Substitutions in an antibody against a DsrE family protein

The target is a DsrE family protein from Bacillota: MSNKVLIIIATGEKEKALTGFFFAINSLKNEWFESVKVVLMGPSENLMANNQELQELTSDIFKYESPFACRFIAENNGLSENLVGQGYEVEYVGPIIATFIKAGYLPMVY

The starting antibody Fv, with heavy (HC) and light (LC) chains each numbered sequentially: VH: EVKLEESGAELVRPGASVTLSCAASGYTDTDSNVHWVKQPPVGGLEWIGTLFPRHDVEAYNQNFKGRATLTADKSSSTAYMELRSLTSEDSAVYYCTRGNGDVSSEDHPSGLAYWGQGTSVTVSS VL: DIQMTQSPSSLSASLGGKVTITCQSSQDVGFFVGWYQHKPGKGPRLLIHYSDTLGPDIPSRFSGSGSGRDYSFSISNLEPEDTATYYCLQGLDRPLTFGAGTKLELK

This is the structural model for those sequences.
């Protein structure tokens, strides 16, 4: 029985992205699960790179875990330096998602 | 050329505090994350924590939470670690390490290429 | 916390030879394993990251492999400067954890 959650935030919509981040942050803060991992892939990468309000509202995540962001999208959109500078782990996330799922993480997608 | 220069050796008494510094040069982006690692005289390496300068946020190993504080001065590209309530078990060499700020493989903890030379801290009564 | 069980703790080898060092993680860490060389008076030197990828300017006589829970690091064509302590590191989950180290001496 898995007590590990993988939160994938793909949306470009501010409120959906915040919902995913706040669930992750609250889950980590209150220790609801053994482990929580966060991955950005898709429009959420542009959103988090370019929206300072969202950056400020979600920065507490870094106290607990460094989110991943998809390297392919970050490089193609010129976001890598910004996302790495914020503390994101910018990697090819396909193999990373596979690793977490094989390790028993239940995926939740926003 | 990227360099990390750590402060000099410290000899301190039990119960005191010490502040170690890590000055970066040769960087074009000073917002990269800073990690701190302890090497005791016997045994391996232990991660202390990571500072995220962009957000002024810190993450700590539970073994050091409440005793360690990580800060940075962005204008001088210098990171600091304060370690409080020192005991003889804190006698160690302390390293800082940073990434380049724009290449994930150089900023990932399993692939950190830039390290300081280490600061020796000796705690003696 | 993820434990990294590194072996052997020490070994001696001959110039021109080959050695292999292993790390076993207490849970699956995928490809998030690095290997570092450490010499007294210096900071650690990155040799291998992502389990099998050479660090910048690292010679191909160093190699790494493994995934899941079992990782290997090898040095071929040993040279006198390879006398050092070697560490594995898992970077998947916090706290970041190192193996206990392997002290390599050349004869």
């Amino acid at each position: 029985m898995s007590n590990k959650v993988l939160i994938i935030i793909a949306t470009g919509e501010k409120e959906k992205a915040l919902t995913g981040f706040f669930f992750a942050i609250n889950s980590l803060k209150n220790e609801w699960f053994e482990s929580v991992k966060v991955v950005l892939m898709g429009p959420s990468e542009n959103l988090m790179a370019n929206n300072q309000e969202l950056q400020e509202l979600t920065s507490d995540i870094f106290k607990y875990e460094s989110p991943f962001a998809c390297r392919f999208i970050a490089e193609n959109n010129g976001l890598s330096e910004n996302l790495v500078g914020q503390g994101y782990e910018v990697e090819y996330v396909g193999p990373i998602i596979a690793t977490f799922i094989k390790a028993g993480y239940l995926p939740m997608v926003y | 050329e990227v360099k990390l220069e750590e402060s000099g050796a410290e000899l301190v008494r039990p119960g005191a505090s010490v502040t170690l510094s890590c000055a970066a040069s040769g960087y074009t982006d000073t917002d990269s994350n800073v990690h701190w690692v302890k090497q005791p005289p016997v045994g391996g390496l232990e991660w202390i924590g990571t500072l995220f300068p962009r957000h002024d946020v810190e993450a700590y190993n539970q073994n050091f939470k409440g005793r360690a504080t990580l800060t940075a001065d962005k204008s001088s590209s210098t990171a600091y670690m304060e370690l409080r309530s020192l005991t003889s078990e804190d006698s160690a060499v302390y390293y800082c390490t940073r990434g380049n700020g724009d290449v994930s493989s150089e900023d990932h903890p399993s692939g950190l290429a830039y390290w300081g030379q280490g600061t020796s801290v000796t705690v003696s009564s | 916390d993820i434990q990294m069980t590194q072996s052997p703790s020490s070994l001696s080898a001959s110039l021109g030879g080959k050695v292999t060092i292993t790390c076993q993680s207490s849970q699956d860490v995928g490809f998030f394993v690095g290997w570092y060389q450490h010499k007294p008076g210096k900071g650690p030197r990155l040799l291998i990251h992502y389990s099998d990828t050479l660090g910048p300017d690292i010679p191909s006589r160093f190699s790494g492999s493994g995934s899941g829970r079992d990782y290997s690091f090898s040095i071929s064509n040993l040279e006198p400067e390879d006398t050092a302590t070697y560490y594995c590191l898992q970077g998947l989950d916090r706290p970041l954890t190192f193996g206990a180290g392997t002290k390599l001496e050349l004869k």

All structures and binding outcomes here are computed, not measured.

1. We change HC arginine 54 to threonine and HC histidine 55 to phenylalanine. Arg54 lies against target Gly85 and Gln86; His55 touches Ser59 and Phe62 and hydrogen-bonds to Gln86's backbone. For this mutant, we'd expect weaker binding than the starting design's. Thr54 bonds to Gly85's backbone and Phe55 reaches further, but the histidine's hydrogen bond disappears, a possible cost.

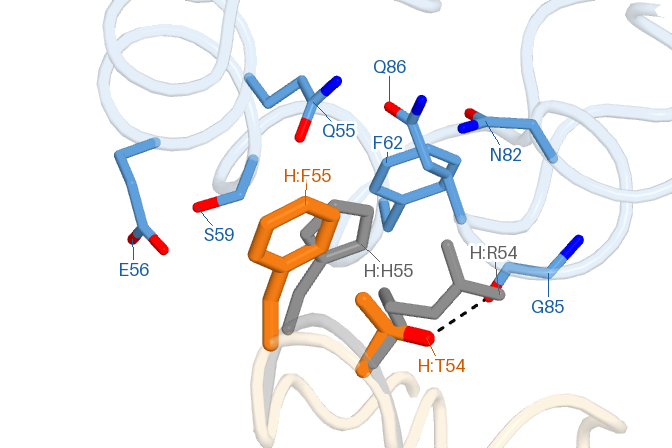
HC arginine 54 to threonine and histidine 55 to phenylalanine near target Phe62, Gly85 and Gln86, with old side chains gray, new ones orange and target residues blue. Dashes in these pictures mark polar contacts in a single prediction; the discussion ignores those that don't recur across predictions.

2. We change HC phenylalanine 52 to valine and LC aspartate 28 to glycine. Phe52 rests on target Phe62 and Gly87, while Asp28 grazes Thr99 and Ala103. Computationally, this mutant binds far less favorably than the running best, still the starting design. It cannot be placed reliably on the target, so any explanation is tentative, but valine may be too small to replace the ring.

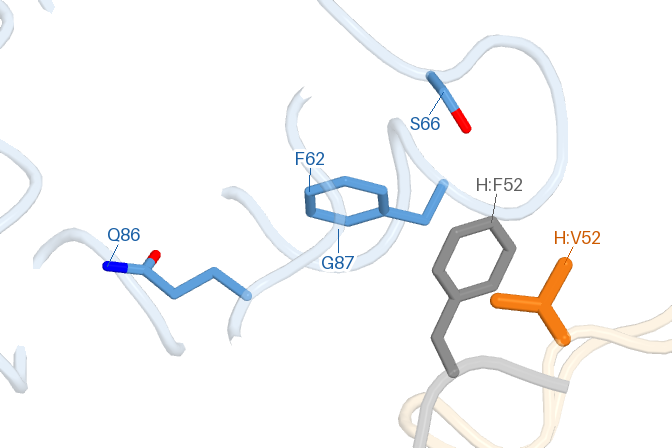
HC phenylalanine 52 to valine, with target Phe62 and Gly87.

3. We change HC phenylalanine 52 to tyrosine and LC glycine 30 to aspartate. Phe52 contacts target Phe62 and Gly87; Gly30 skims Thr99. Following these substitutions, predicted binding is much weaker. Tyr52 keeps the ring contacts and bonds to target Ser66, and Asp30 meets Thr99, but three other binder residues lose contacts. Accommodating the hydroxyl may disturb the fit.

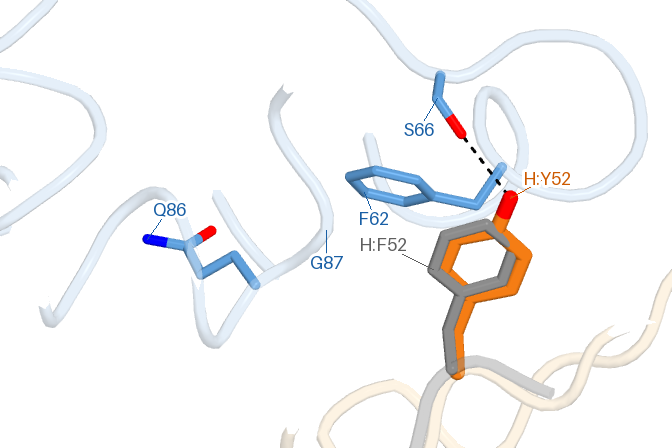
HC phenylalanine 52 to tyrosine, with target Phe62, Ser66 and Gly87.

4. In the third HC loop, we change glycine 99 to arginine, aspartate 107 to phenylalanine and proline 109 to alanine. Gly99 has no stable partner, Asp107 touches target Val84, and Pro109 brushes Glu89. We'd expect stronger binding, and this mutant becomes the running best. Arg99 forms a salt bridge with target Glu89, while the backbones of Phe107 and Ala109 bond to Arg71 and Glu91. The loop probably suits this acidic strand better, though no single substitution can be credited.

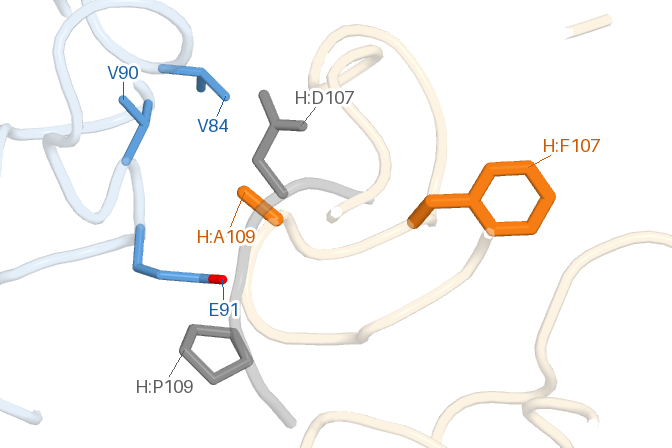
HC aspartate 107 to phenylalanine and proline 109 to alanine near target Val84, Val90 and Glu91, with the old binder overlaid on the new pose.

5. We change HC serine 104 to glutamate and LC arginine 94 to aspartate. Ser104 grazes target Arg71 and Glu75; Arg94 lies against Glu65 and bonds to Ser66 and Phe62's backbone. In the model, this mutant compares very unfavorably with the running best. Glu104 finds no lasting partner, and Asp94 gives up both bonds and sits near target Glu65, where repulsion is likely.

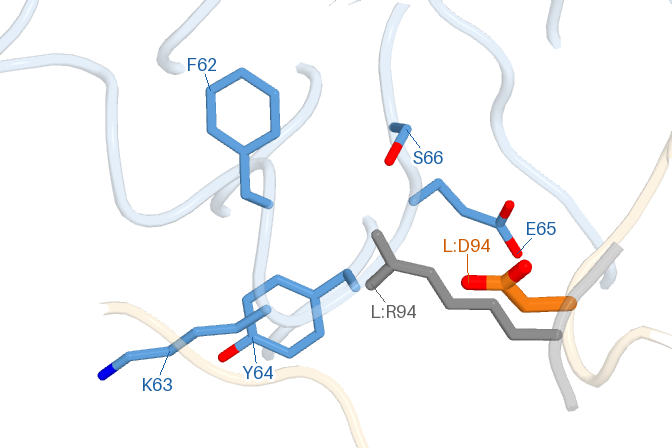
LC arginine 94 to aspartate, with target Phe62, Glu65 and Ser66.

6. We change HC arginine 99 to alanine and HC valine 103 to leucine. Arg99 pairs with target Glu89, and Val103 touches Ser80. Afterward, the binder is predicted to bind about as strongly as before, and the running best stands. Neither new residue keeps a steady contact, suggesting that the salt bridge is dispensable.

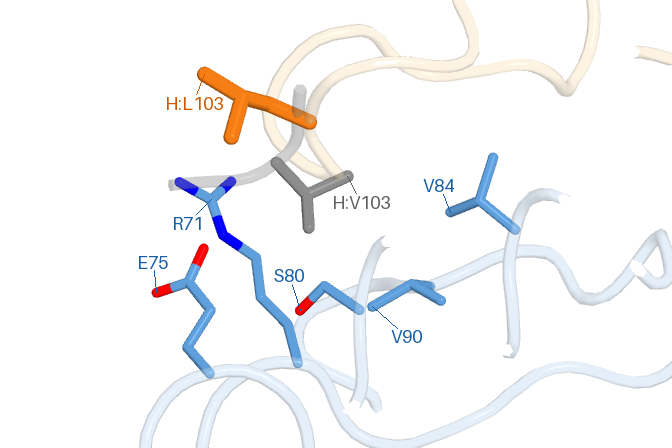
HC valine 103 to leucine, with target Ser80 and Val84.

7. We change HC asparagine 33 to phenylalanine, HC serine 110 to asparagine and LC aspartate 93 to isoleucine. Asn33 skims target Val84 through Gly87, Ser110 has no regular partner, and Asp93 forms a salt bridge with Lys37. We'd expect weaker binding than the running best's. Phe33 reaches target Phe62 and Gly87, but Asn110 and Ile93 make only faint contacts. Losing the Lys37 bridge, along with some contacts to Gln86, may outweigh the added ring.

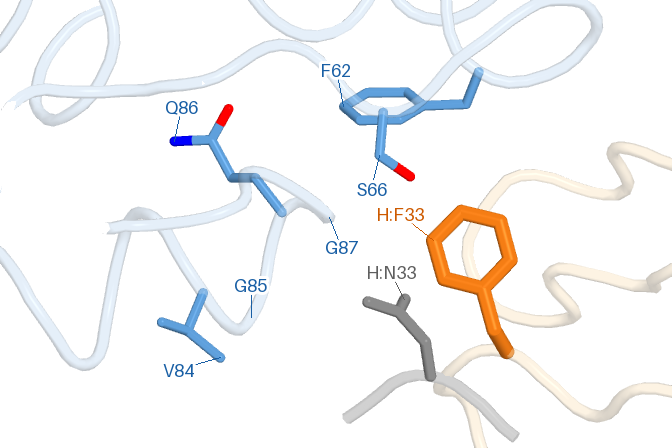
HC asparagine 33 to phenylalanine, with target Phe62 and Gly87.

8. We change HC asparagine 33 to tyrosine and HC phenylalanine 52 to arginine. Both border target Gly87, and Phe52 also covers Phe62. Computationally, this mutant binds far less favorably than the running best. Both new residues bond to target Ser66, and Arg52 also to the backbones of Phe62 and Gly87, but the antibody shifts. Polar bonds seem a poor replacement for nonpolar packing here.

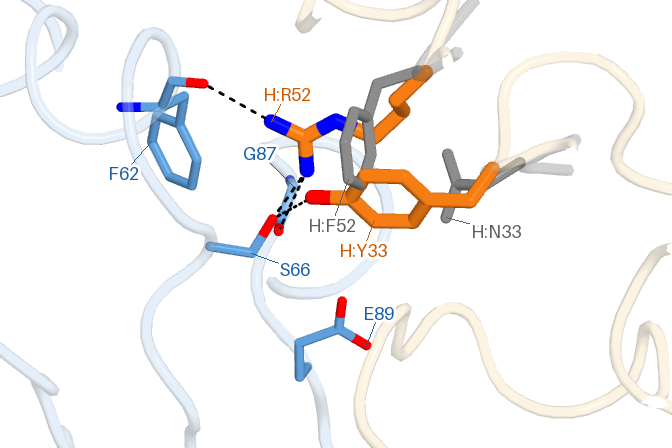
HC phenylalanine 52 to arginine and asparagine 33 to tyrosine near target Phe62, Ser66 and Gly87, with the old binder overlaid on the new pose.

9. We change HC arginine 54 to tyrosine and HC histidine 108 to tyrosine. Arg54 touches target Gly85 and Gln86 and bonds to Asn82's backbone; His108 bonds to Glu91. With these substitutions, predicted binding is stronger, giving a new running best. Tyr54 keeps the packing and bonds to target Gln55 and Asn82, while Tyr108 settles against Arg71 and Val84. A broad ring with a polar tip plausibly suits the amide-rich patch around position 54.

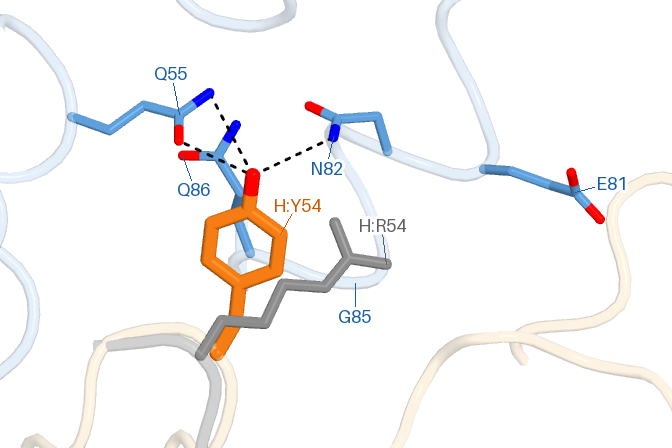
HC arginine 54 to tyrosine, with target Gln55, Asn82, Gly85 and Gln86.

10. We change HC tyrosine 54 to tryptophan and HC tyrosine 108 to isoleucine. Tyr54 bridges target Gln55 and Asn82; Tyr108 contacts Arg71 and Val84. We'd expect binding on par with the running best's, so both tyrosines stay. Trp54 still bonds to target Gln55 and covers Gly85 and Gln86, and Ile108 retains Arg71. Another aromatic hydrogen-bond donor apparently serves at 54.

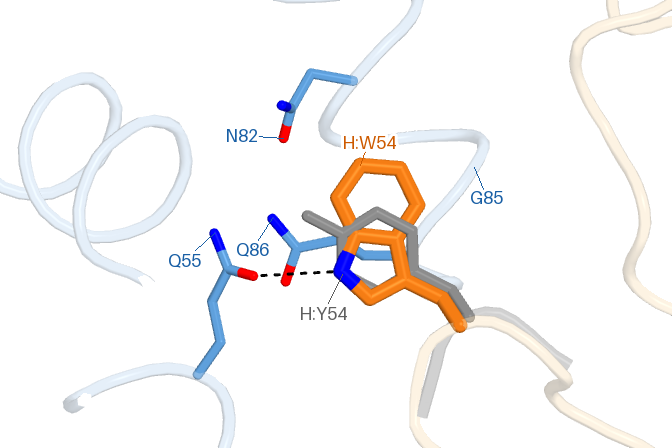
HC tyrosine 54 to tryptophan, with target Gln55, Asn82 and Gln86.

11. We change HC tyrosine 108 to histidine and HC leucine 112 to methionine. Tyr108 rests on target Arg71 and Val84; Leu112 has no consistent contact. In the model, this mutant binds comparably to the running best and is not adopted. His108 touches target Arg71 and bonds to Val90's backbone, while Met112 remains unengaged. This hints that Tyr54 supplied more of mutant 9's gain.

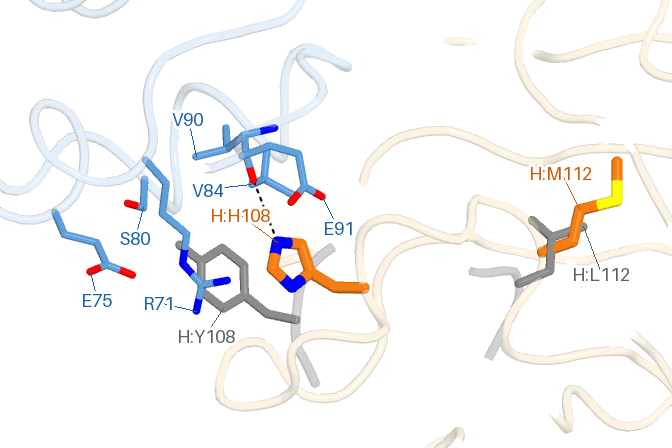
HC tyrosine 108 to histidine and leucine 112 to methionine, with target Arg71, Val84 and Val90.

12. We change HC threonine 30 to arginine, HC asparagine 33 to glutamine and LC phenylalanine 32 to tyrosine. Thr30 and Asn33 bond to the backbones of target Glu81 and Val84, respectively; Phe32 touches Phe68 and Ile96. Predicted binding afterward is about as strong as before, leaving the running best unchanged. Both backbone bonds vanish, suggesting they matter little. Tyr32 keeps the ring contacts and gains target Glu91, which LC Tyr50 loses.

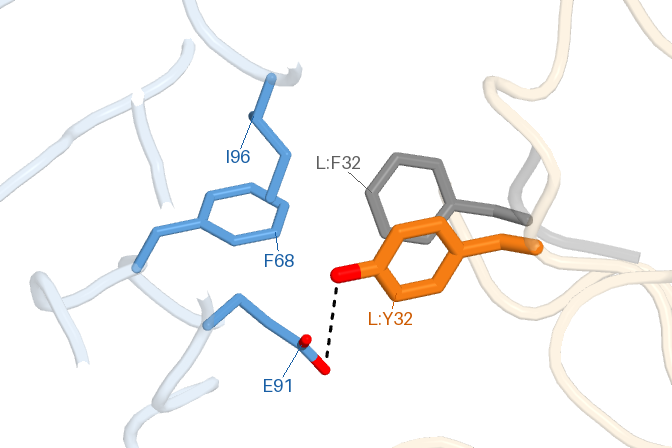
LC phenylalanine 32 to tyrosine, with target Phe68, Glu91 and Ile96.

13. We change HC aspartate 31 to tryptophan and HC tyrosine 54 to proline. Asp31 touches target Val84; Tyr54 contacts Gln55, Asn82, Gly85 and Gln86. We'd expect much weaker binding than the running best's. Both new residues merely brush target Gly85. Proline loses the tyrosine's packing and hydrogen bonds and may also distort the loop.

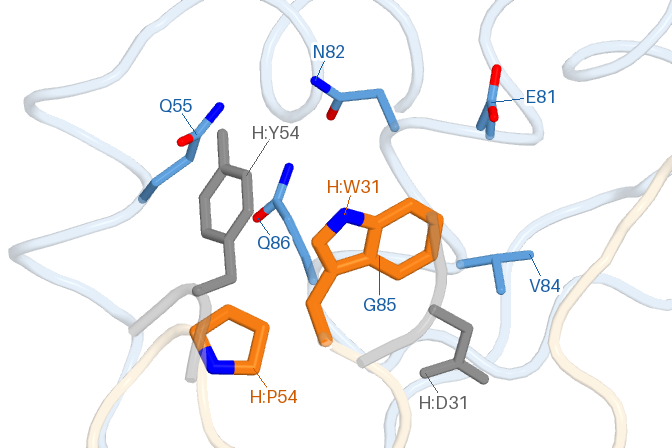
HC tyrosine 54 to proline and aspartate 31 to tryptophan, with target Gln55, Val84 and Gly85.

14. We change HC histidine 55 to tryptophan and HC tyrosine 108 to aspartate. His55 bonds twice to target Gln86; Tyr108 lies against Arg71 and Val84. Computationally, this mutant binds far less favorably than the running best. Trp55 keeps only the backbone bond, HC Tyr54 loses its bond to target Asn82, and Asp108 sits near Glu91. Crowding and charge repulsion could both contribute.

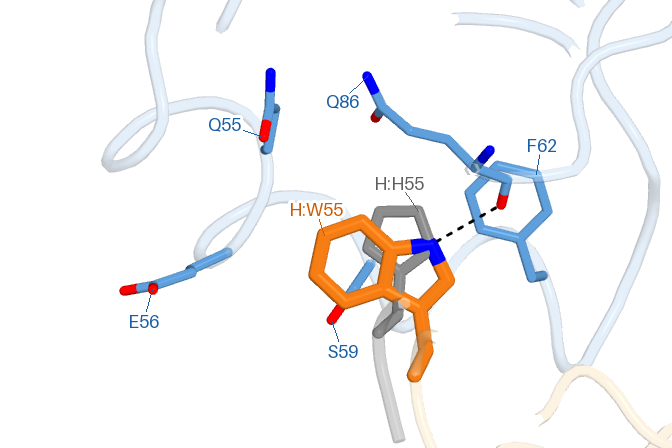
HC histidine 55 to tryptophan, with target Gln55, Phe62 and Gln86.

15. We change LC glycine 30 to aspartate and LC arginine 94 to lysine. Gly30 grazes target Thr99; Arg94 bonds to Ser66 and Phe62's backbone. Following these substitutions, predicted binding is about the same, and neither is kept. Asp30 bonds to target Thr99, and Lys94 preserves both of arginine's bonds, probably because it too is a long, positive donor. Tolerance of Asp30 here points toward Tyr52 as mutant 3's problem.

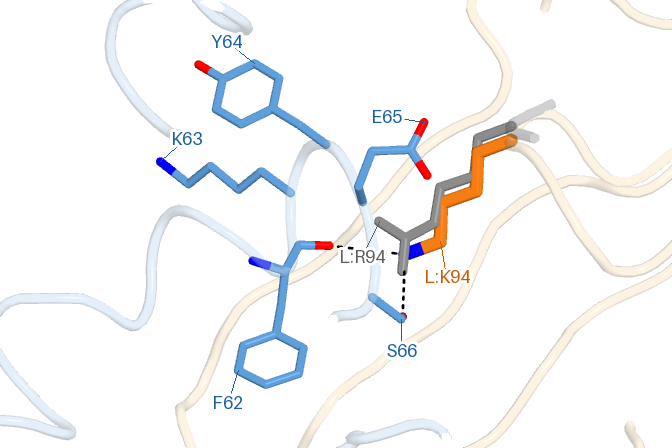
LC arginine 94 to lysine, with target Phe62, Glu65 and Ser66.

16. We change HC threonine 30 to alanine, HC aspartate 31 to asparagine and LC aspartate 52 to serine. Thr30 contacts target Glu81, Asp31 touches Val84, and Asp52 has no steady partner. We'd expect binding on par with the running best's, which remains in place. Ala30 takes over the contact with target Val84, while Asn31 and Ser52 make no lasting contacts. These positions appear permissive.

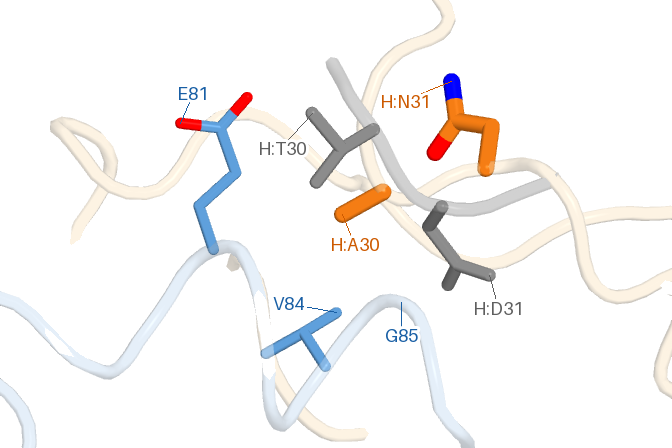
HC threonine 30 to alanine and aspartate 31 to asparagine, with target Glu81 and Val84.

17. We change HC asparagine 33 to leucine and LC leucine 92 to methionine. Asn33 bonds to the backbone of target Val84; Leu92 touches Phe100 and bonds to Lys37 through its own backbone. In the model, this mutant compares favorably with the running best and replaces it. Leu33 only skims target Gly87, but HC Arg99 now bonds to Val84's backbone. Met92 keeps the Lys37 bond and spans Phe100 and Tyr105, perhaps because its flexible chain fits between them. Either substitution could account for the gain.

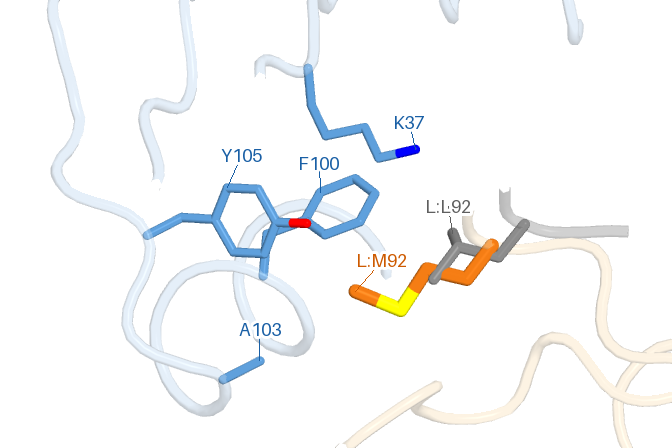
LC leucine 92 to methionine, with target Lys37, Phe100 and Tyr105.

The best design overall combines mutants 4, 9 and 17, carrying HC Leu33, Tyr54, Arg99, Phe107, Tyr108 and Ala109 with LC Met92. Its interface is confidently modelled, and it is predicted to bind far more strongly than the starting antibody: VH: EVKLEESGAELVRPGASVTLSCAASGYTDTDSLVHWVKQPPVGGLEWIGTLFPYHDVEAYNQNFKGRATLTADKSSSTAYMELRSLTSEDSAVYYCTRRNGDVSSEFYASGLAYWGQGTSVTVSS VL: DIQMTQSPSSLSASLGGKVTITCQSSQDVGFFVGWYQHKPGKGPRLLIHYSDTLGPDIPSRFSGSGSGRDYSFSISNLEPEDTATYYCLQGMDRPLTFGAGTKLELK

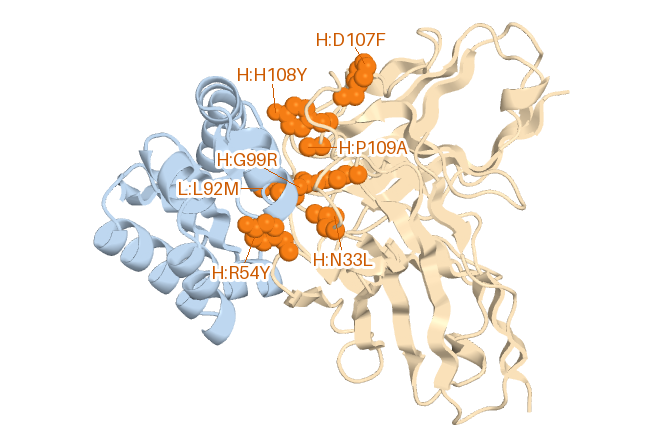
The final complex, with the target pale blue, the binder pale orange and side chains that differ from the start as orange spheres.

For this target, the predictions favor phenylalanine at HC 52 against target Phe62 and Gly87, an aromatic hydrogen-bond donor at HC 54 near Gln55 and Asn82, and histidine at HC 55 bonding to Gln86. HC 108, beside target Arg71, accepts tyrosine, histidine or isoleucine. On the light chain, they favor arginine or lysine at 94 near target Glu65 and Ser66, aspartate at 93 opposite Lys37, and nonpolar surface at 31, 32 and 92 across the helix bearing Ile96 and Phe100.

They disfavor replacing HC Phe52, larger rings at HC 55, threonine or proline at HC 54, and acidic residues at LC 94 or HC 108, which face target glutamates. Rings at HC 33 also appear only in mutants with weaker predicted binding. Because substitutions always came in groups, each preference is an inference, and extra hydrogen bonds alone do not ensure a better prediction.